Researcher: One arginine stands out on this target, a positive charge on a helix beside a strand rich in greasy side chains. The target is a recombinase family protein from an unclassified Streptomyces, possibly one domain of it, and recombinases cut and rejoin DNA. The binder is a nanobody. Here are both starting sequences, each numbered sequentially along the chain shown.

Target: MKTEELTPSGDAPRAFIYDRHATATTAILDIRLDRCRAYALSQGWDIAGVWLDLGDHALGHHRPQFHALCMAMQETHGPAICLIGDWDRLTRDRAHGAEMRDKVRLAGGHCETAEGETNRSKERASSFGSLNPAL
Starting nanobody: QVQLQESGGGLVQAGGSLRLSCAASGSISRNNMMGWYRQAPGKQREFVAISNPYATSYAGSVKGRFTISRDNAKNTVYLQMNSLEPEDTAVYYCNVIQGADMYWGQGTQVTVSA

Computed backbone of the complex, before any changes:
């Protein structure tokens, strides 16, 4: 019986997989998505879904599926990861890339590549431990 | 599980039109991306059109000629193909992305004769 694999713990980080692909042929897209899935499974992450900006939406700054990923992430409790195959999957424009990573941070998550690179801010984690002294 | 059933393929003369349908069974969110891909003999599979409530995207080679539409109440996606050209000849596959998985139909053949 594998009912537990359908409902990972609510504390497990959730991966929101994003990719973009401007050309019509999709073999490399399939490969990159498989790498992201395998990476998330190796980390024990729940996979929330896949968002793809294809064709003209893979170019320039209008990324409606990236926006939809951020909206879905805002509705999630617990650790949330925007998972990409590599940093170029966001954009090759450095200023646009910083903006996209900031949008993920504002949505409550951080970006990580399928090679383990991250832009997580360590100071974002609450360091409020219980300091309630015994009375 | 998701199962996909395509229909509407066939033989058509260049300049003609066809409408493909794909019915999905099983539990599918209206927010899932659904779409159409195609594969011509000896070529790699390519995307044709993909859609969810946030956006619709087309391959450059079909923009203006093909229109994807969706009936969420019936979990059915359509591809209206107009001004068909011989290079549109391919097996057309319906696709849905749900969670981490991509589900595919069996394909329907479209053949455009010169």
């Amino acid at each position: 019986m594998k009912t537990e694999e359908l409902t990972p713990s609510g504390d497990a980080p959730r991966a929101f997989i994003y990719d973009r692909h401007a050309t019509a042929t999709t073999a490399i897209l399939d490969i990159r998505l498989d790498r992201c899935r395998a990476y998330a499974l190796s980390q024990g992450w729940d996979i929330a879904g896949v968002w793809l900006d294809l064709g003209d939406h893979a170019l320039g700054h209008h990324r409606p599926q990236f926006h939809a990923l951020c909206m879905a992430m805002q509705e999630t409790h617990g650790p949330a990861i925007c998972l990409i195959g590599d940093w170029d999957r966001l954009t090759r424009d450095r200023a646009h890339g910083a903006e996209m990573r900031d949008k993920v941070r504002l949505a409550g998550g951080h970006c990580e590549t399928a090679e383990g690179e991250t832009n997580r801010s360590k100071e974002r984690a609450s360091s409020f431990g219980s300091l309630n002294p015994a009375l | 599980q998701v199962q996909l059933q395509e229909s509407g393929g066939g033989l058509v003369q260049a300049g003609g039109s066809l409408r493909l349908s794909c019915a999905a069974s099983g539990s599918i969110s209206r927010n899932n991306m659904m779409g159409w891909y195609r594969q011509a003999p000896g070529k790699q599979r390519e995307f044709v059109a993909i859609s969810n409530p946030y956006a619709t995207s087309y391959a450059g080679s079909v923009k203006g000629r093909f229109t994807i539409s969706r009936d969420n109440a019936k979990n059915t996606v359509y591809l209206q193909m107009n001004s068909l050209e011989p290079e549109d000849t391919a097996v057309y596959y319906c696709n849905v992305i749900q969670g981490a998985d991509m589900y595919w139909g069996q394909g329907t053949q479209v053949t455009v004769s010169a």

Modeller: That arginine is the target's Arg37. Near it lie the target's Val50, Leu52 and Leu54 on the strand, with Gln65 and Ala68 on another helix. The binder reaches this surface with its three CDR loops and part of its framework. Everything said here about structure or outcome is computed: predicted interface scores, not measured affinities, decide which variant counts as better, and whether any of them really binds is unknown.

Researcher: Start in CDR3 of the binder, with Met102→Gln. What happens?

Modeller: Predicted affinity falls, so the starting design stays the current lead. Met102 only grazes the target's Asp30 and Leu33, and Gln102 only grazes Asp30 and Arg37. Nearby, the binder's Ala100 loses its packing against Arg37. A plausible reason is that a polar amide gives up some of methionine's greasy character beside Leu33 without gaining a firm polar contact.

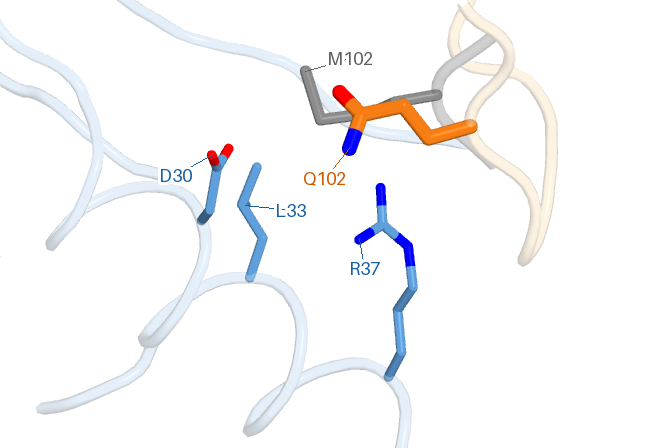
Met102→Gln in close-up, old side chain gray, new one orange and the target's Asp30, Leu33 and Arg37 blue. In every panel, a dashed line is a polar contact in that particular model; a bond that most other predictions lack is treated as absent in the text.

Researcher: Next is CDR2, with Asn52→Ser, a shorter side chain that is still polar.

Modeller: This variant is expected to be a much weaker binder, and the lead is unchanged. Asn52 hydrogen-bonds to the target's Gln65. With Ser52 the model cannot settle on a reliable placement, so no new contact can be trusted. Serine may simply be too short to replace asparagine's amide here.

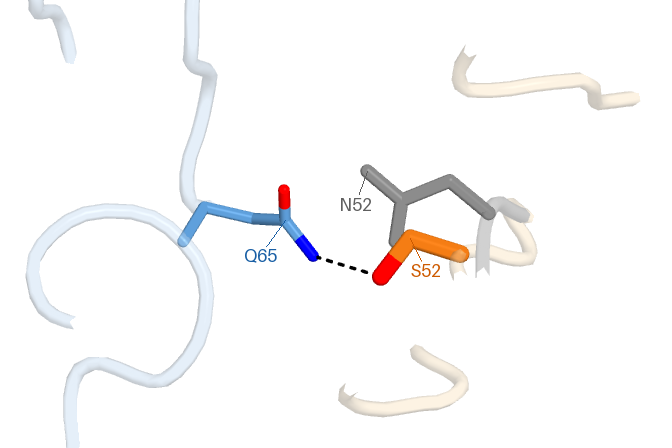
Asn52→Ser in close-up, with the target's Gln65.

Researcher: Three positions along the same loop, what does Ala55→Gln do?

Modeller: It lowers predicted affinity sharply, and the replacement is dropped. Ala55 is a small residue resting against the target's Pro64. The prediction for Gln55 is too uncertain to show what takes over that contact. One inference is that the longer, polar side chain is hard to fit where a methyl group sits.

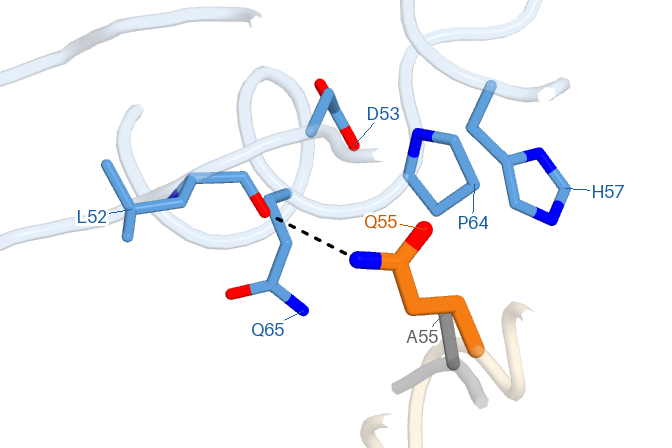
Ala55→Gln in close-up, with the target's Leu52, Asp53, His57, Pro64 and Gln65.

Researcher: Back to CDR3 and Ile97→Thr. The two side chains are similar in shape, but threonine carries a hydroxyl.

Modeller: A much weaker binder is expected, and the starting design remains the current lead. Ile97 packs against the target's Val50 and Leu52, a thoroughly greasy pair. Thr97 yields no dependable pose. Threonine is smaller and more polar, which probably suits these two neighbours less well.

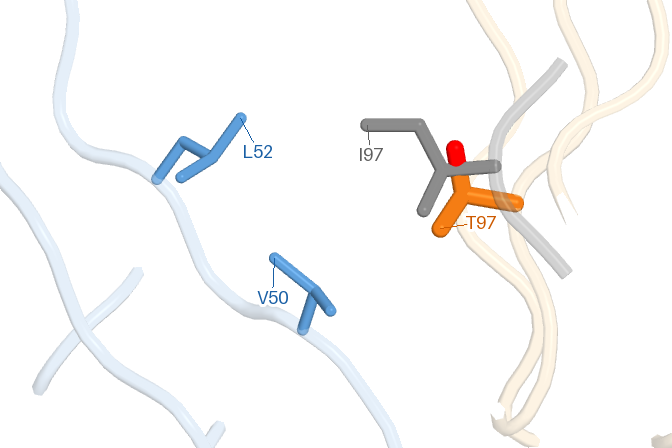
Ile97→Thr in close-up, with the target's Val50 and Leu52.

Researcher: Position 55 again, this time with a large aromatic: Ala55→Trp.

Modeller: Predicted affinity drops by a wide margin, and Ala55 stays. The contact at stake is again the one with the target's Pro64, and again the model is unsure where the variant sits. Tryptophan is greasy where glutamine is polar, yet both are much bulkier than alanine, so lack of room is the likelier common cause.

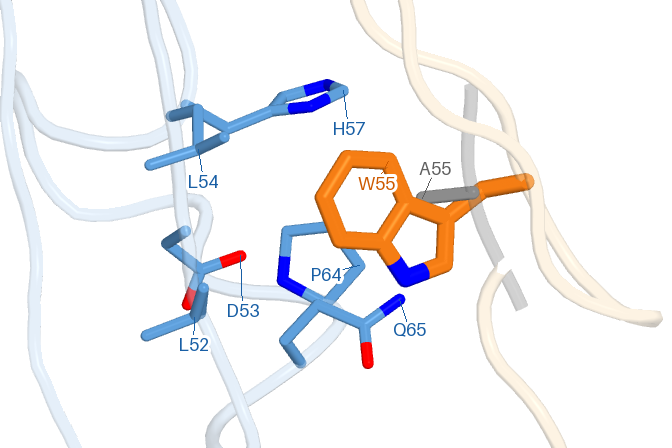
Ala55→Trp in close-up, laid onto the earlier design's pose, with the target's Leu52, Asp53, Leu54, His57, Pro64 and Gln65.

Researcher: And Asn52→Asp? That keeps the size of the side chain and adds a negative charge.

Modeller: It is expected to be a far weaker binder, so Asn52 is kept. The hydrogen bond between Asn52 and the target's Gln65 is what the replacement puts at risk, and no confident arrangement emerges for Asp52. An amide can both donate and accept hydrogen bonds, whereas a charged carboxylate can only accept them, which may make it a poorer partner for Gln65.

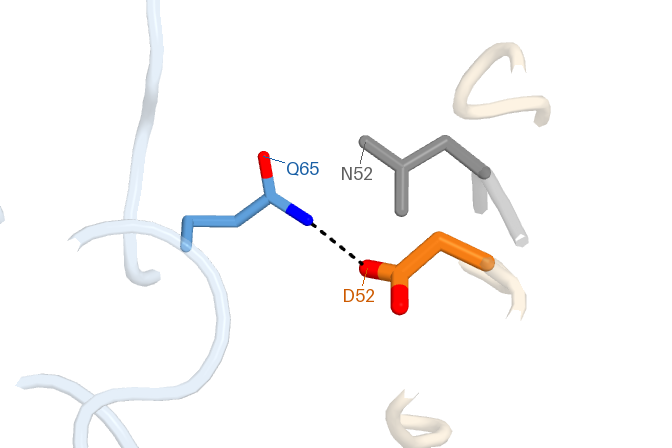
Asn52→Asp in close-up, with the target's Gln65.

Researcher: At the start of CDR2, try Ile50→Gln, a greasy side chain exchanged for a polar one.

Modeller: Predicted affinity rises, and this variant becomes the current lead. Ile50 packs on the target's Leu54. Gln50 keeps that packing and adds a side-chain hydrogen bond to the backbone of Leu52. The binder's Met33 loses its contact with Leu52 in the process. The likely gain is a polar group that finds a partner on the strand while its carbon chain still covers Leu54.

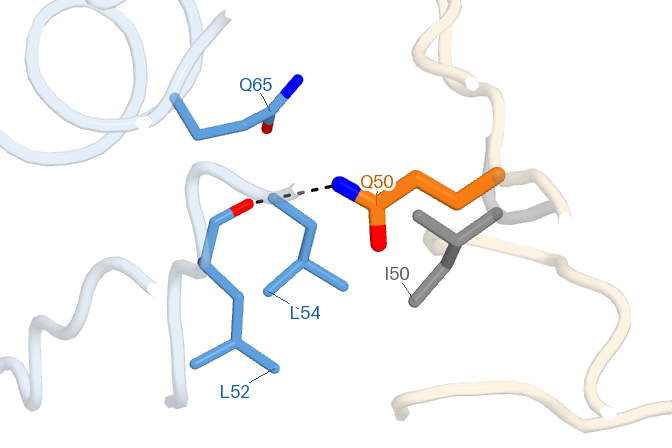
Ile50→Gln in close-up, with the target's Leu52, Leu54 and Gln65.

Researcher: With Gln50 in place, what about Ser57→Asp, at the far end of CDR2?

Modeller: The result is a weaker predicted binder, and Ser57 stays in the lead. Ser57 hydrogen-bonds to the target's His57, and Asp57 does too. However, the new negative charge lies close to the target's Asp53, and the binder's Ile97 loses its packing on Leu52. Repulsion between like charges is a reasonable explanation, though the lost packing could contribute as well.

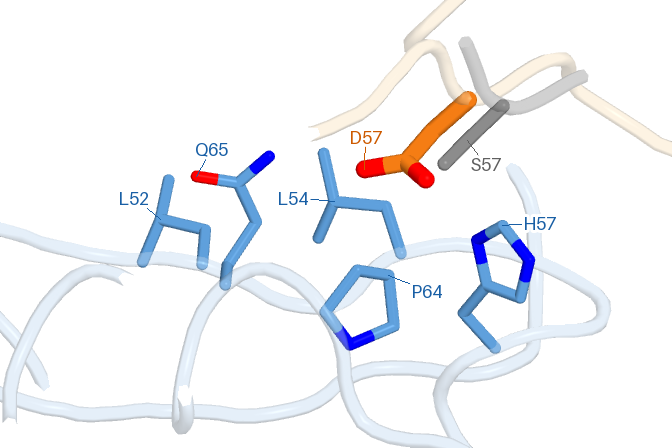
Ser57→Asp in close-up, with the target's Leu52, Leu54, His57, Pro64 and Gln65.

Researcher: Gly99 in CDR3 has no side chain at all. What does Gly99→Val do?

Modeller: Predicted affinity falls steeply, and the replacement is not carried forward. Gly99 pairs backbone to backbone with the target's Val50. In the variant that bond is gone; the backbone of Val99 bonds to Arg37 instead, and its side chain packs on Ile47. The binder's Met33 regains Leu52, but Ala100 loses Ile47. Presumably the added side chain shifts the loop away from its pairing with the strand.

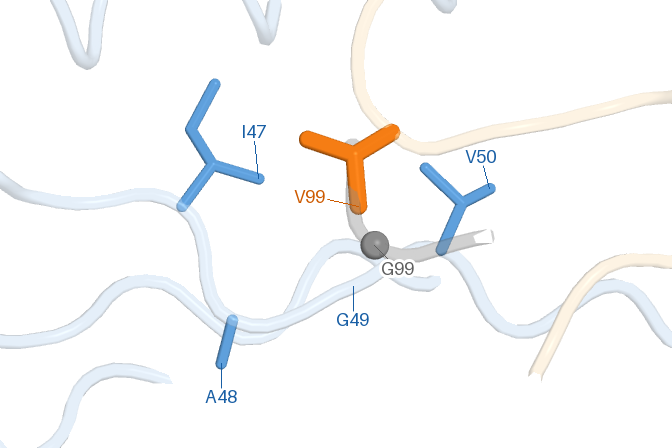
Gly99→Val in close-up, with the target's Ile47, Ala48, Gly49 and Val50.

Researcher: The neighbouring residue, then: Ala100→Leu.

Modeller: Much weaker binding is predicted, and Ala100 remains. Its backbone hydrogen-bonds to the target's Arg37 while its small side chain packs on Ile47. For Leu100 the modelled position is not reliable. Leucine is just as greasy as alanine or more so, which points to size as the problem.

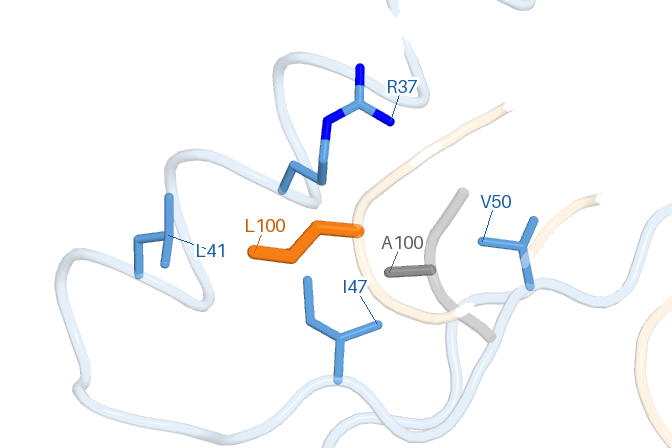
Ala100→Leu in close-up, with the target's Arg37, Leu41, Ile47 and Val50.

Researcher: Tyr58→Arg, at the edge of CDR2, puts a positive charge near the target's Asp56. How does it do?

Modeller: Badly: predicted affinity falls by a large amount, and the lead stands. Tyr58 makes only slight contact with the target's Gly55 and Asp56. Arg58 pairs with Asp56 through backbone atoms on both sides, not through its charge, and the binder's Phe47 gains packing on Gly55. Those are gains on paper, so the contacts do not explain the drop.

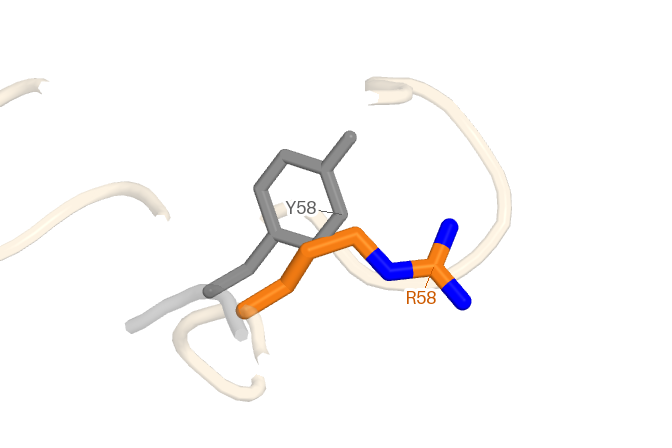
Tyr58→Arg in close-up, with no target residue close enough to be drawn.

Researcher: Returning to the glycine, what about Gly99→Asp?

Modeller: This too is expected to bind far more weakly, and Gly99 is retained. The backbone pairing with the target's Val50 is again what is at stake, and the model has no firm pose for Asp99. Valine is greasy and aspartate charged, so what they share is having a side chain where glycine has none. That may be what the loop cannot absorb.

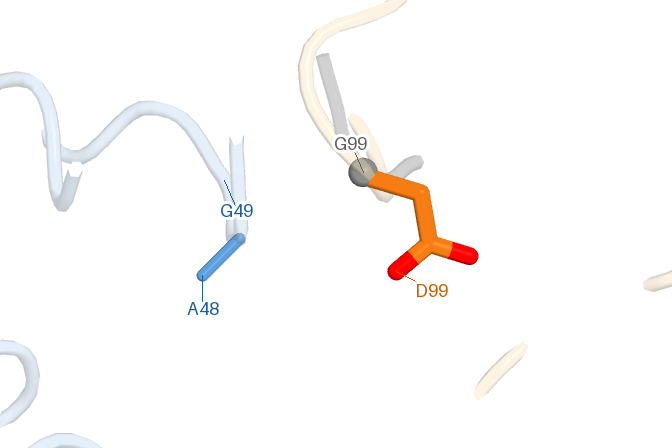
Gly99→Asp in close-up, laid onto the earlier design's pose, with the target's Ala48 and Gly49.

Researcher: And Ala100→Tyr, an aromatic ring with a hydroxyl beside Arg37?

Modeller: Predicted affinity again falls far, leaving the current lead as it was. Ala100 contributes its backbone bond to the target's Arg37 and its packing on Ile47, and neither can be confirmed for Tyr100 because the pose is unreliable. Like leucine, tyrosine is much larger than alanine, which fits the idea of a tight spot.

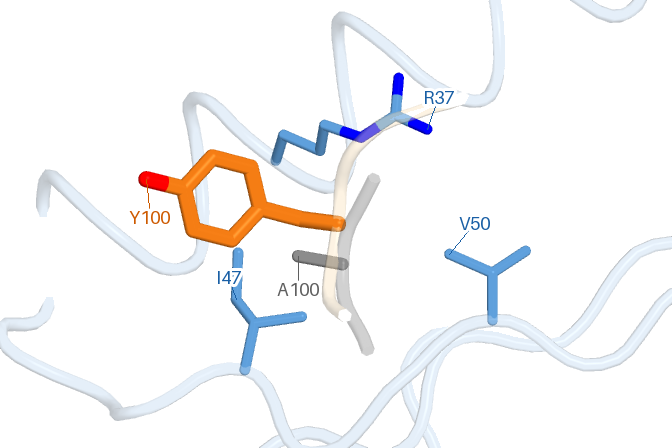
Ala100→Tyr in close-up, with the target's Arg37, Ile47 and Val50.

Researcher: Asn52→Leu takes the polar group away altogether. Does greasy contact make up for it?

Modeller: Apparently not; the variant is predicted to be a far weaker binder, and Asn52 stays. Leu52 of the binder still packs on the target's Gln65 but cannot hydrogen-bond to it. The binder's Ser57 also loses its bond to His57, while its Gln44 gains a hydrogen bond and packing at Thr25. Leaving Gln65 without its polar partner is a likely part of the cost.

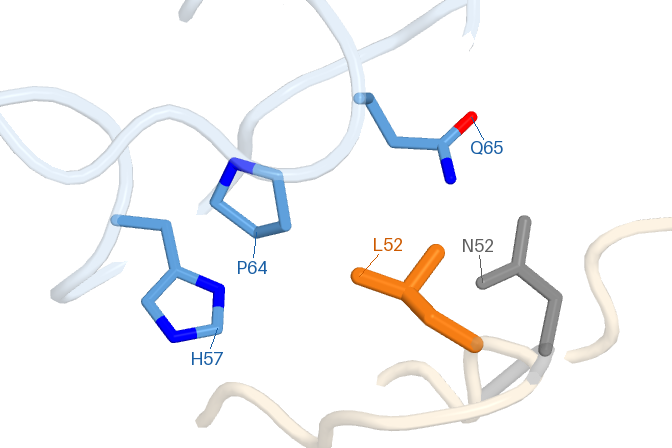
Asn52→Leu in close-up, with the target's His57, Pro64 and Gln65.

Researcher: Position 97 once more, now with a large aromatic: Ile97→Trp.

Modeller: Here predicted affinity rises, and the variant becomes the current lead, carrying Gln50 and Trp97. In the previous lead, Ile97 packs on the target's Leu52. Trp97 covers Leu52, Val50, Leu33 and Arg37. The binder's Arg45 loses a backbone pairing with Thr26. The broad aromatic surface probably outweighs that loss, since it suits both the greasy side chains and the arginine.

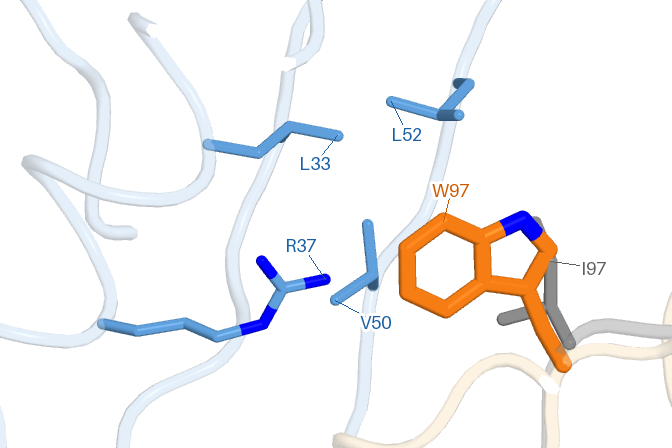
Ile97→Trp in close-up, with the target's Leu33, Arg37, Val50 and Leu52.

Researcher: Now Ser57→Asp again, this time alongside Trp97.

Modeller: In this setting it is expected to be a stronger binder, and it becomes the current lead. Asp57 still sits near the target's Asp53, and it keeps the hydrogen bond to His57 that Ser57 makes. It also packs on Leu54 and His57, and no loss is seen elsewhere. The like charge is present both times, so it cannot decide the outcome alone. The surroundings, Trp97 included, seem to matter, but the contacts do not settle how.

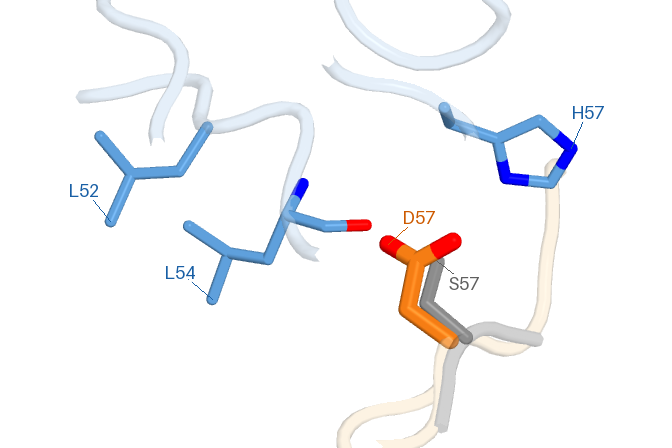
Ser57→Asp in close-up, with the target's Leu52, Leu54 and His57.

Researcher: Which design comes out best overall, and how does it compare with the start?

Modeller: The best is this lead, with Ile50→Gln, Ile97→Trp and Ser57→Asp together. It is expected to be a far stronger binder than the starting design.

Final nanobody: QVQLQESGGGLVQAGGSLRLSCAASGSISRNNMMGWYRQAPGKQREFVAQSNPYATDYAGSVKGRFTISRDNAKNTVYLQMNSLEPEDTAVYYCNVWQGADMYWGQGTQVTVSA

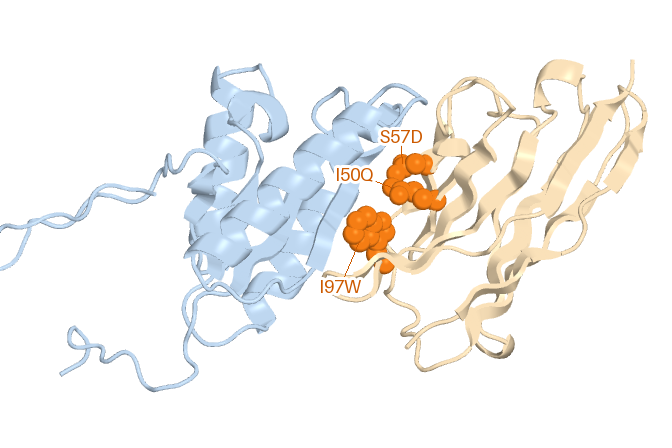
The whole final complex, target pale blue and binder pale orange, with the side chains that differ from the start as orange spheres.

Researcher: What, then, does this target want from a binder?

Modeller: At position 97, the predictions favor a large, greasy aromatic across Leu33, Arg37, Val50 and Leu52; the small, more polar threonine does poorly. At 50, they favor a side chain that can pack on Leu54 and also hydrogen-bond to the backbone of Leu52, as glutamine does. At 52, they favor asparagine facing Gln65, over serine, aspartate or leucine.

Small residues matter as much. The predictions favor alanine at 55 against Pro64 and at 100 near Ile47, and glycine at 99; every replacement tried at these three is costly. Tyrosine at 58 and methionine at 102 also score better than the single alternative tested at each.

Aspartate at 57 deserves caution: it is favored only once Trp97 is present, and it sits near the target's Asp53. Around all this, the final model keeps framework contacts that were never varied, including Phe47 on Ala24 and Leu54, and the binder's Lys63 and Arg45 in salt bridges with Asp56 and Asp30. What to avoid, then, is bulk at the tight positions, loss of the amide facing Gln65, and the assumption that a replacement behaves the same in every background.